Mutating a minibinder against a GST C-terminal domain-containing protein

The target is a GST C-terminal domain-containing protein from Brassicaceae.

Target sequence: MQWFPALRAAAITKSEDAKAKGMEEVEEGLLRLEEAFVALSKGKPFFGGEDIGLMDICFGSFLVLLKAREKLKGEKLLDESKTPSLCKWADEYLSDDTVKNVVPNVDKIAEFIGELEVKGQS

Starting binder sequence: SSEEEEEEIIKIVRKELKKMLKKEEKLAKKVIKKEAKPGNRKALLKIYKEVVLEFALPMFLVLVLN

In silico complex, binder last:
């Protein structure tokens, strides 16, 4: 995936055009990830097949941020019409008992955003 | 200057992302131990940590602040 440079630029700027481009690159990255998941999972629940593998954990870190954004903004980023297999994967991954013990808490992410906004006001 | 403030914010976010992802690192170590040859485990863990942090930081800033 060659999406990091534009995403990084969008993340550190206040330009609305750059923010929109960053979100477009997120969406394109998700479409490519959907293709990779279908090819790698071969009908199984995870990137690692029957069990959670290293790629599931790598992309699971990203999944939590996506879910936090969807909750905070009320927008769908994992859209069943565009990425149906990733939507199923997200449910399977986040429901796993081992994963539940280790994933970041959405409330703590929201708390950090609030702390960041207070610092920006000073 | 605003560039200095932006770099300070990025530094703070990077530090907090490391804290939030620390528990997931334990799961990654377990999976690497199960799936990787002993000689590759340290290198794979390093790559995992660099990949996760390098992707998670800009994604966090875009997805949450945008």
């Amino acid at each position: 995936m060659q999406w990091f440079p534009a995403l990084r630029a969008a993340a550190i700027t206040k330009s609305e055009d750059a923010k929109a481009k960053g979100m477009e690159e997120v969406e394109e990255g998700l479409l490519r990830l959907e293709e990779a998941f279908v090819a790698l999972s071969k009908g199984k629940p995870f990137f690692g097949g029957e069990d959670i593998g290293l790629m599931d954990i790598c992309f699971g870190s990203f999944l939590v941020l996506l879910k936090a954004r969807e909750k905070l903004k009320g927008e769908k980023l994992l859209d069943e019409s565009k990425t149906p297999s990733l939507c199923k994967w997200a449910d399977e991954y986040l429901s796993d008992d081992t994963v539940k013990n280790v994933v970041p808490n959405v409330d703590k992410i929201a708390e950090f955003i609030g702390e960041l906004e207070v610092k920006g006001q000073s | 200057s605003s560039e200095e403030e932006e770099e300070e914010i990025i530094k703070i976010v990077r530090k907090e992302l490391k804290k939030m992802l620390k528990k997931e690192e334990k799961l990654a170590k377990k999976v690497i131990k199960k799936e990787a040859k002993p000689g590759n485990r340290k290198a794979l863990l390093k790559i995992y940590k660099e990949v996760v942090l390098e992707f998670a930081l800009p994604m966090f800033l875009v997805l949450v602040l945008n």

Nothing here comes from a binding experiment; every structure and every outcome is a computed prediction.

Q: In round 1, the starting binder is the reference. Its first helix has Glu24 against the target's Ser61, Val102 and Val103, and its second has Glu54 against the target's Phe4. What follows from mutating glutamate 24 to aspartate and glutamate 54 to tyrosine?

A: Predicted affinity is lower, and the reference stays. The complex cannot be modelled with confidence, so the new contacts are unknown. Aspartate is shorter than glutamate and less suited to a helix, but either mutation could be responsible.

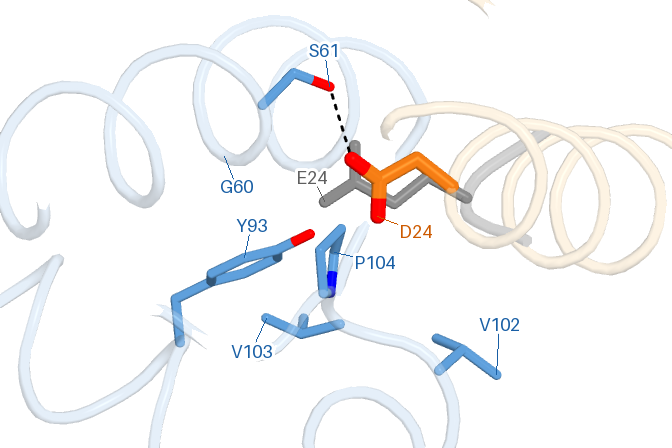
Glutamate 24 to aspartate near the target's Ser61, Val102 and Val103, with the old side chain gray, the new one orange and target residues blue. These views use one predicted model apiece and draw its polar contacts as dashes; the text goes by what most predictions agree on, which may be fewer bonds.

Q: Round 2 changes leucine 21 to asparagine and glutamate 54 to phenylalanine. These residues rest on the target's Ser61 and Phe4, respectively. How does the pair fare?

A: Predicted affinity is about the same, and neither mutation is kept. Asn21 only grazes Ser61, while Phe54 lies against the target's Met1. Both positions may be tolerant, or a loss may offset a gain.

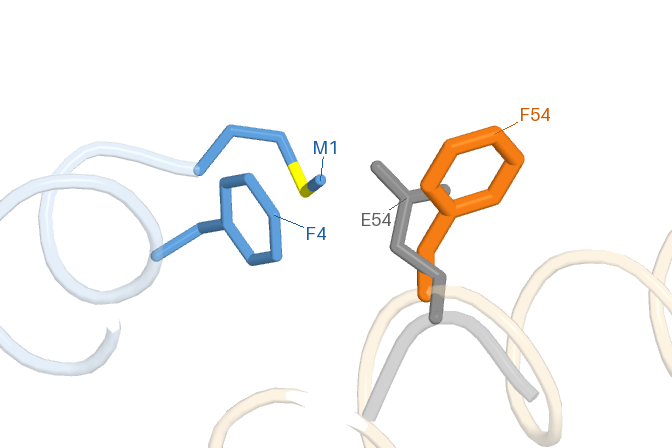
Glutamate 54 to phenylalanine, with the target's Met1 and Phe4.

Q: In the binder's second helix, Ala56 scarcely reaches the target's Leu65, while Pro58 sits against its Phe4, Leu7 and Arg8. What happens in round 3, with alanine 56 to leucine and proline 58 to aspartate?

A: Predicted affinity is higher, and this design becomes the reference. Leu56 reaches the target's Ser61 and Phe62, and Asp58 forms a salt bridge with Arg8. The binder's Tyr48 also gains a hydrogen bond to the backbone of target Cys58, though a few contacts elsewhere are lost. Fuller packing, charge pairing and removal of a helix-bending proline could each contribute.

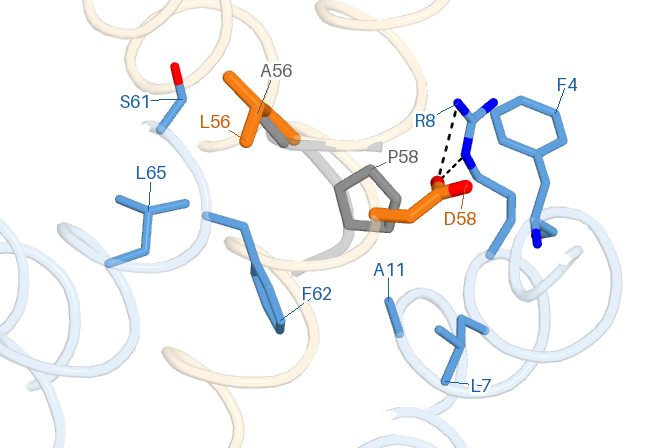
Alanine 56 to leucine and proline 58 to aspartate, with the target's Phe4, Leu7, Arg8, Ser61 and Phe62.

Q: Round 4 mutates leucine 61 to phenylalanine and valine 64 to phenylalanine near the binder's C-terminus. Leu61 brushes the target's Ala11, and Val64 touches its Ile113. What do the rings do?

A: They give higher predicted affinity, and both enter the reference. Phe61 finds no lasting contact, but Phe64 spans the target's Leu65, Ala68, Arg69 and Ile113. The ring plausibly fills a largely nonpolar space that valine cannot, although this round does not separate the mutations.

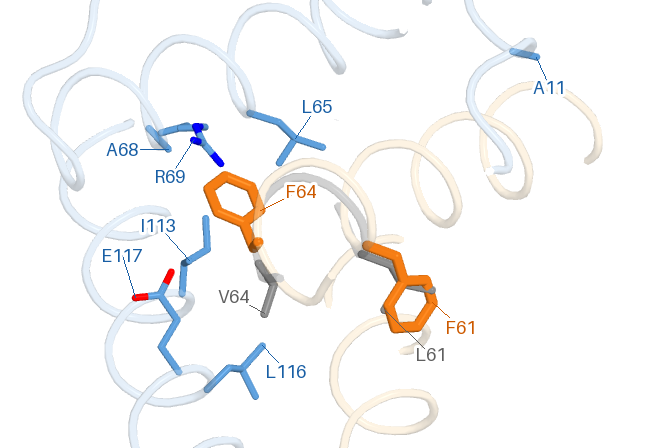
Leucine 61 to phenylalanine and valine 64 to phenylalanine, with the target's Ala11, Leu65, Ala68, Arg69 and Ile113.

Q: The binder's Leu56 lies against the target's Ser61 and Phe62, while the binder's Leu65 has no consistent partner. How does round 5 turn out, with leucine 56 to alanine and leucine 65 to phenylalanine?

A: The result is lower predicted affinity, so the reference stands. Ala56 only skims the target's Leu65, and Phe65 picks up its Leu116. The space left at position 56 is a likely cause, consistent with round 3, but the new ring may also cost something.

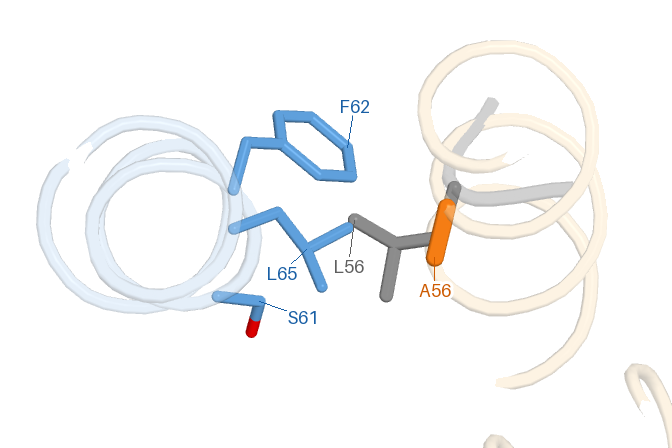
Leucine 56 to alanine, with the target's Ser61, Phe62 and Leu65.

Q: Round 6 tries leucine 63 to glutamine and phenylalanine 64 to glutamine. Leu63 nestles among the target's Met23, Leu65, Leu66 and Arg69, with a backbone hydrogen bond to Arg69. Phe64 covers the target's Leu65, Ala68, Arg69 and Ile113. What is the effect?

A: Predicted affinity is much lower, and both mutations are dropped. Gln63 still touches Arg69 and hydrogen-bonds to the backbone of target Leu65, while Gln64 hardly meets Ile113 and Glu117. That hydrogen bond apparently cannot repay the lost hydrophobic burial.

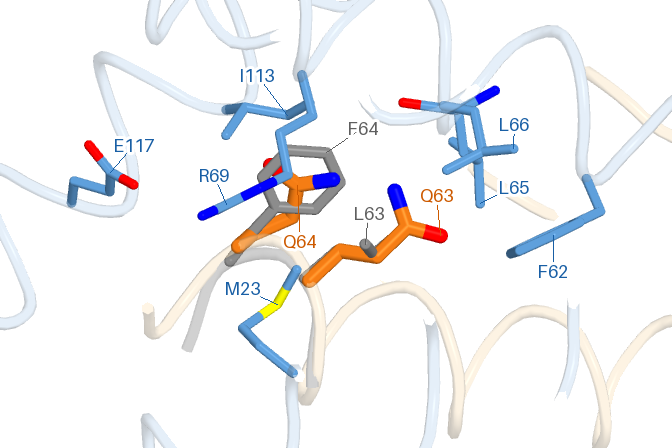
Leucine 63 to glutamine and phenylalanine 64 to glutamine, with the target's Met23, Leu65, Leu66, Arg69 and Ile113.

Q: Val13, in the binder's first helix, touches the target's Phe112 and Leu116. What comes of valine 13 to leucine in round 7?

A: Predicted affinity is lower, so valine stays. Despite being larger, Leu13 loses Leu116 and only brushes Phe112. Shape seems to matter here: valine branches close to the backbone, whereas leucine carries its bulk farther out.

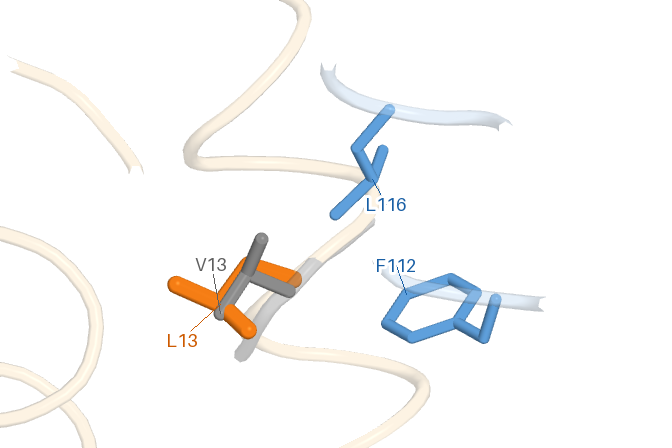
Valine 13 to leucine, with the target's Phe112 and Leu116.

Q: Round 8 combines aspartate 58 to arginine with leucine 63 to asparagine. In the current reference, Asp58 has no stable contact, and Leu63 sits among the target's Met23, Leu65, Leu66 and Arg69. Where does this lead?

A: It leads to much lower predicted affinity and no reliable model of the complex. The reference is unchanged. As in round 6, a polar group at position 63 probably suits its greasy surroundings poorly. Arg58 might also be repelled by the target's Arg8 or Lys14.

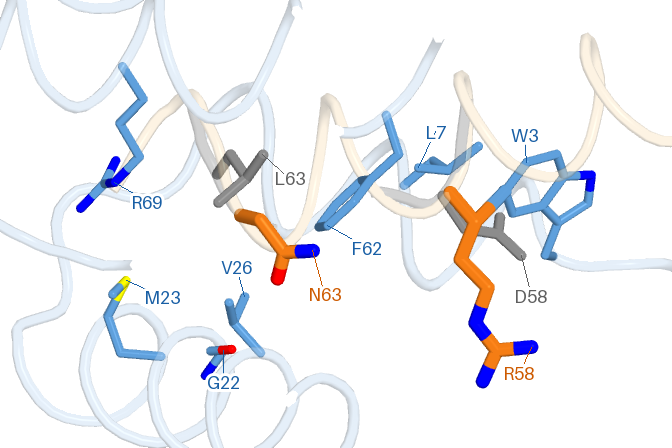
Aspartate 58 to arginine and leucine 63 to asparagine, with the target's Leu7, Met23, Phe62 and Arg69.

Q: The binder's Glu16 leans on the target's Phe112, and its Phe64 on the target's Leu65, Ala68, Arg69 and Ile113. What does round 9 yield, with glutamate 16 to lysine and phenylalanine 64 to valine?

A: Predicted affinity comes out lower, and neither is adopted. Lys16 keeps the Phe112 contact, but Val64 retains only Ile113. Lost packing at position 64 is the simpler explanation, though the charge reversal is not tested separately.

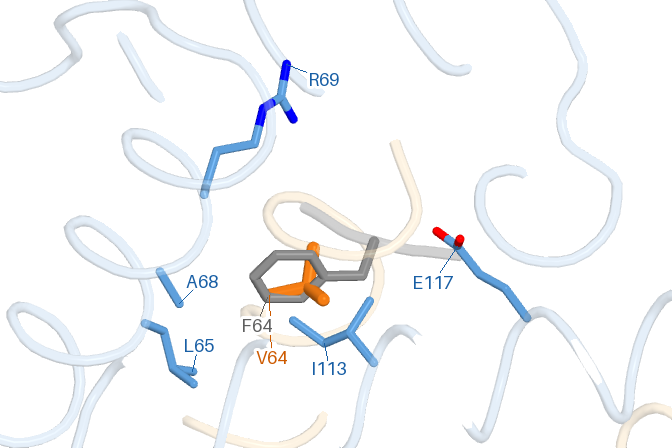
Phenylalanine 64 to valine, with the target's Leu65, Ala68, Arg69 and Ile113.

Q: Round 10 makes one mutation, phenylalanine 64 to tyrosine, adding a hydroxyl to the ring that lies on the target's Leu65, Ala68, Arg69 and Ile113. Does it matter?

A: It does: predicted affinity is lower, and phenylalanine remains. Tyr64 holds on to Ile113 alone. The hydroxyl is probably too polar or too bulky for this space, so being aromatic is not enough.

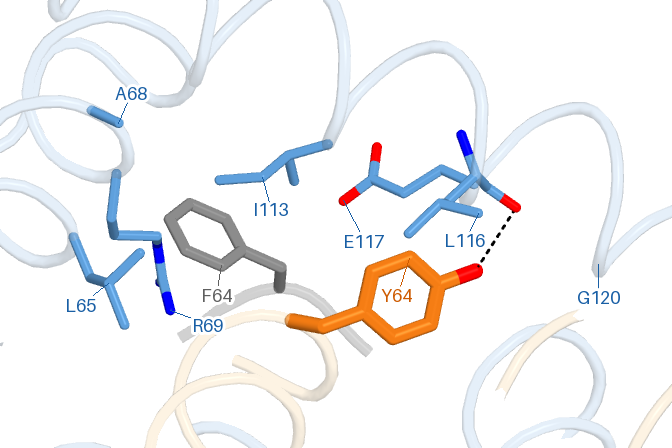
Phenylalanine 64 to tyrosine, with the target's Leu65, Ala68, Arg69 and Ile113.

Q: Phe55, in the binder's second helix, sits on the target's Cys58, Phe59 and Phe62. How does phenylalanine 55 to tyrosine fare in round 11?

A: This design has lower predicted affinity and is set aside. Tyr55 keeps Phe62 but loses Cys58 and Phe59. Burying a hydroxyl without a hydrogen-bond partner is costly, which may push the ring away from this nonpolar patch.

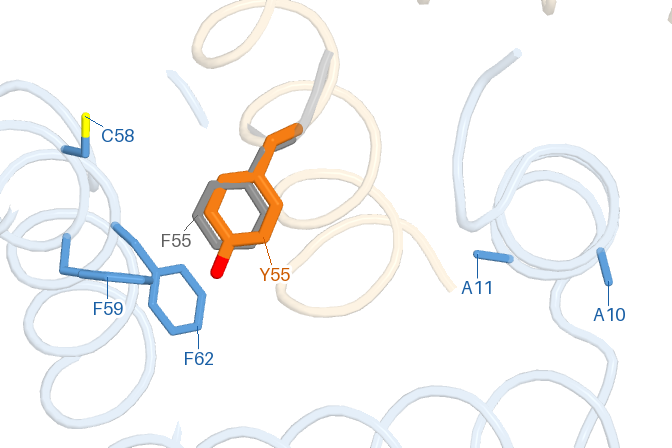
Phenylalanine 55 to tyrosine, with the target's Cys58, Phe59 and Phe62.

Q: From opposite binder helices, Ile32 and Leu44 both touch the target's Leu54. What happens in round 12, with isoleucine 32 to arginine and leucine 44 to valine?

A: Predicted affinity is much lower, with no trustworthy binding arrangement, and the reference holds. A charge beside Leu54 and a shorter neighbor could each disrupt this hydrophobic cluster, and perhaps the packing between the binder's helices.

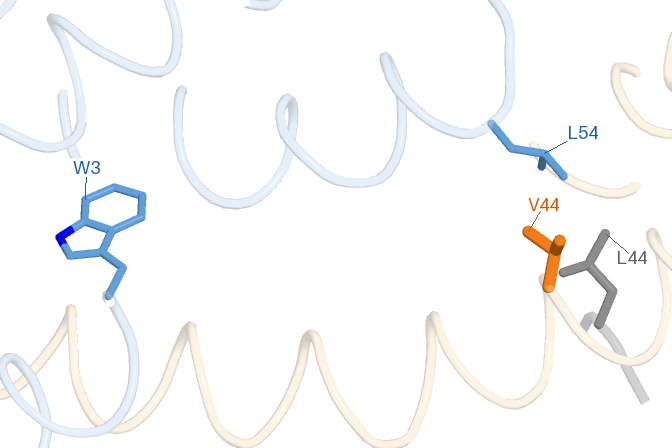
Leucine 44 to valine, with the target's Trp3 and Leu54.

Q: Val51, in the binder's second helix, makes no persistent contact with the target. Round 13 mutates valine 51 to phenylalanine. What changes?

A: Predicted affinity is higher, making this the new reference. Phe51 reaches the target's Leu7 and Ala11, although a few contacts elsewhere disappear. The mutation stands alone, so the gain is its own, probably because the ring covers nonpolar helix surface beyond valine's reach.

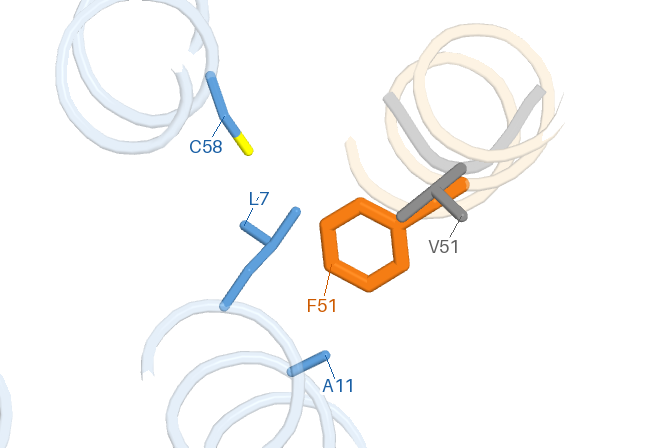
Valine 51 to phenylalanine, with the target's Leu7, Ala11 and Cys58.

Q: Round 14 pairs isoleucine 32 to lysine with phenylalanine 64 to tyrosine. Ile32 touches the target's Leu54, and Phe64 now touches its Leu72 as well as Leu65, Ala68, Arg69 and Ile113. What is the outcome?

A: Much lower predicted affinity leaves the reference in place, and the binder's position on the target is uncertain. Tyr64 alone was less damaging in round 10, on an earlier reference. Together with round 12, this suggests that position 32 tolerates positive charge poorly.

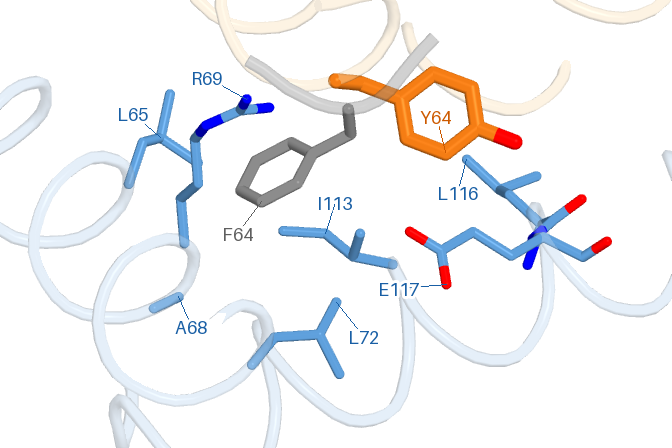
Phenylalanine 64 to tyrosine, with the target's Leu65, Ala68, Arg69, Leu72 and Ile113.

Q: In the binder's first helix, Glu24 now touches the target's Ile57 and hydrogen-bonds to its Ser61. What does glutamate 24 to proline do in round 15?

A: Predicted affinity is higher, and Pro24 joins the reference. It gives up the hydrogen bond and settles against Val102 and Pro104 in a target loop, while the binder's Lys23 also reaches Val102. Proline usually strains a helix, but a compact nonpolar ring may suit this loop better than an acid, which also fits the aspartate result in round 1.

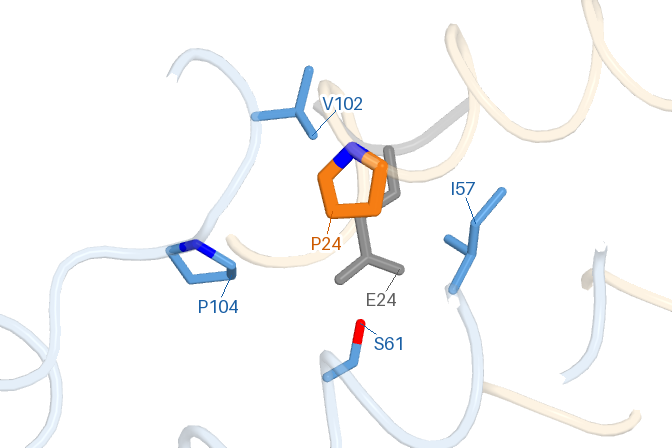
Glutamate 24 to proline, with the target's Ile57, Ser61, Val102 and Pro104.

Q: Round 16 mutates isoleucine 12 to phenylalanine, where the binder's first helix meets the target's Phe112. How does the design respond?

A: Its predicted affinity is lower, so Ile12 stays. Phe12 touches both Phe112 and Leu116, so the local contacts do not explain the loss. Farther away, the binder's Tyr48 loses its hydrogen bond, and its Leu44 and Phe51 lose contact with the target's Trp3 and Ala10, respectively. The rigid ring may shift the whole binder.

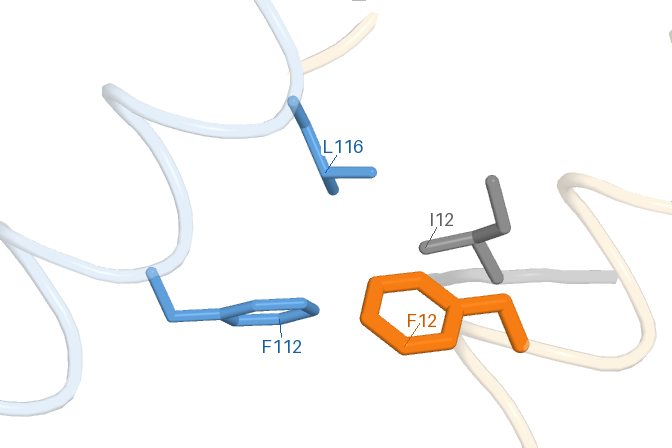
Isoleucine 12 to phenylalanine, with the target's Phe112 and Leu116.

Q: The binder's Ile12 rests on the target's Phe112. Its Tyr48 lies against the target's Leu54 and Cys58, hydrogen-bonding to the Cys58 backbone. What about isoleucine 12 to methionine with tyrosine 48 to phenylalanine, in round 17?

A: Predicted affinity is essentially unchanged, as is the reference. Flexible Met12 moves to the target's Leu116 and Lys119. Phe48 cannot make the hydrogen bond but keeps its neighbors and adds Ile57. Unless the mutations offset each other, the ring seems to matter more than the hydroxyl.

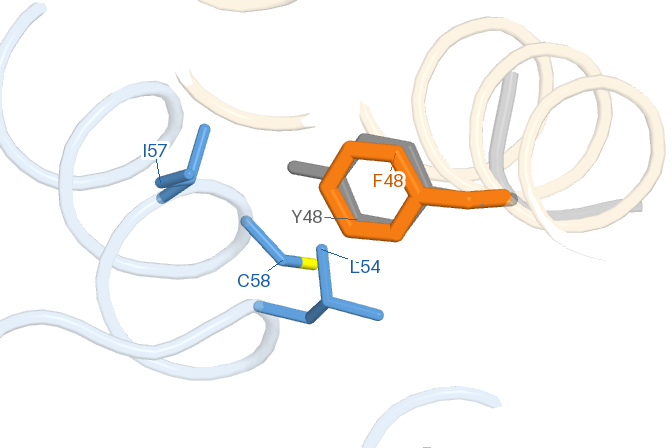
Tyrosine 48 to phenylalanine, with the target's Leu54, Ile57 and Cys58.

Q: Round 18 tests leucine 27 to glutamine and phenylalanine 55 to tyrosine. Leu27, in the first helix, touches the target's Ile57, and Phe55 touches its Lys14, Cys58, Phe59 and Phe62. What results?

A: Predicted affinity is much lower, and both are discarded. Gln27 keeps Ile57 and adds Val102, but Tyr55 has no dependable contact, and the binder's Tyr48 loses its hydrogen bond. Round 11 points to the tyrosine as part of the cause; a polar group beside Ile57 may add to it.

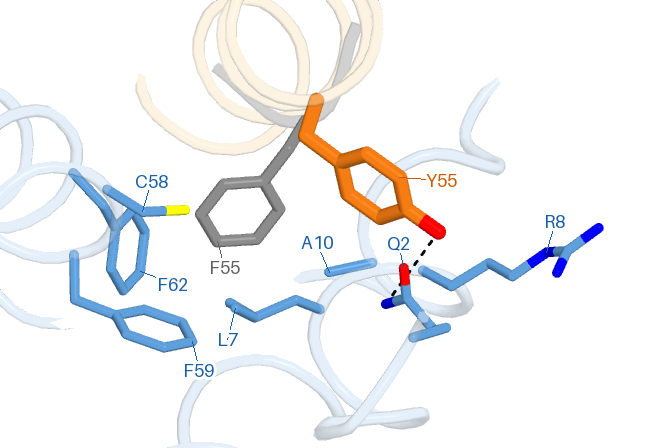
Phenylalanine 55 to tyrosine, with the target's Leu7, Cys58, Phe59 and Phe62.

Q: The binder's Glu54 now just grazes the target's Lys14. What happens when round 19 removes its charge, with glutamate 54 to glutamine?

A: Predicted affinity hardly moves, and glutamate is retained. Gln54 lies against the target's Arg8, which also forms a salt bridge with the binder's Asp58, while other contacts come and go. As round 2 hinted, position 54 seems not to need its charge.

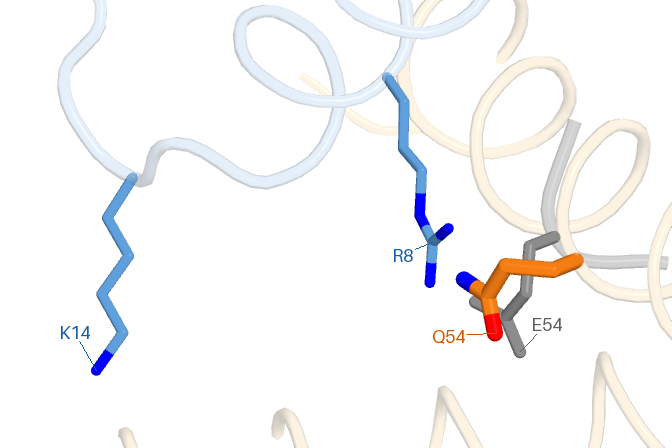
Glutamate 54 to glutamine, with the target's Arg8 and Lys14.

The best design is the reference from round 15, carrying Pro24, Phe51, Leu56, Asp58, Phe61 and Phe64. Its predicted affinity is much higher than the starting binder's, and its interface is modelled with confidence.

Final binder sequence: SSEEEEEEIIKIVRKELKKMLKKPEKLAKKVIKKEAKPGNRKALLKIYKEFVLEFLLDMFFVLFLN

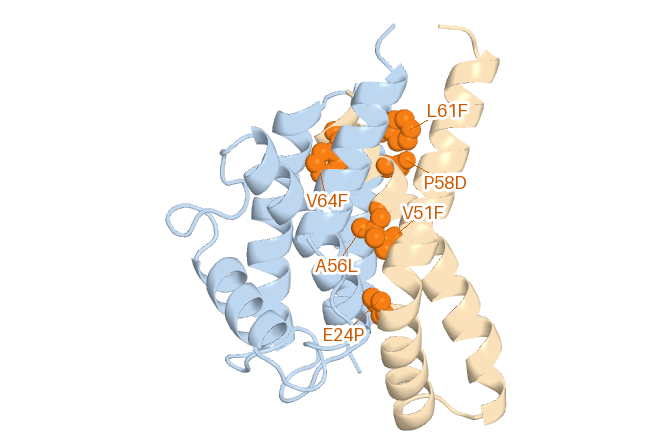
The whole final complex, with the target pale blue, the binder pale orange and the side chains that differ from the start as orange spheres.

The predictions favor a broad hydrophobic interface, carried largely by the binder's second helix. They favor phenylalanine at 51 over the target's Ala10, Ala11 and Cys58, and at 55 against its Cys58, Phe59 and Phe62. Leucine suits position 56, beside the target's Phe62, and leucine at 63 and phenylalanine at 64 suit the patch around its Leu65 and Arg69. The binder's Phe60, never varied, lies close by. Position 48 appears to accept either tyrosine or phenylalanine, and 54 looks tolerant. Asp58 ends up paired with the target's Lys14, though its own contribution is never isolated.

On the binder's first helix, the predictions favor isoleucine at 12 and valine at 13 against the target's Phe112, proline at 24 against its Val102 and Pro104, and nonpolar residues at 27 and 32 beside its Ile57 and Leu54. They argue against tyrosine at 55 or 64, phenylalanine at 12 and leucine at 13. On the less direct evidence of paired mutations, they also disfavor shrinking 56 or 64, polar side chains at 63 and positive charge at 32.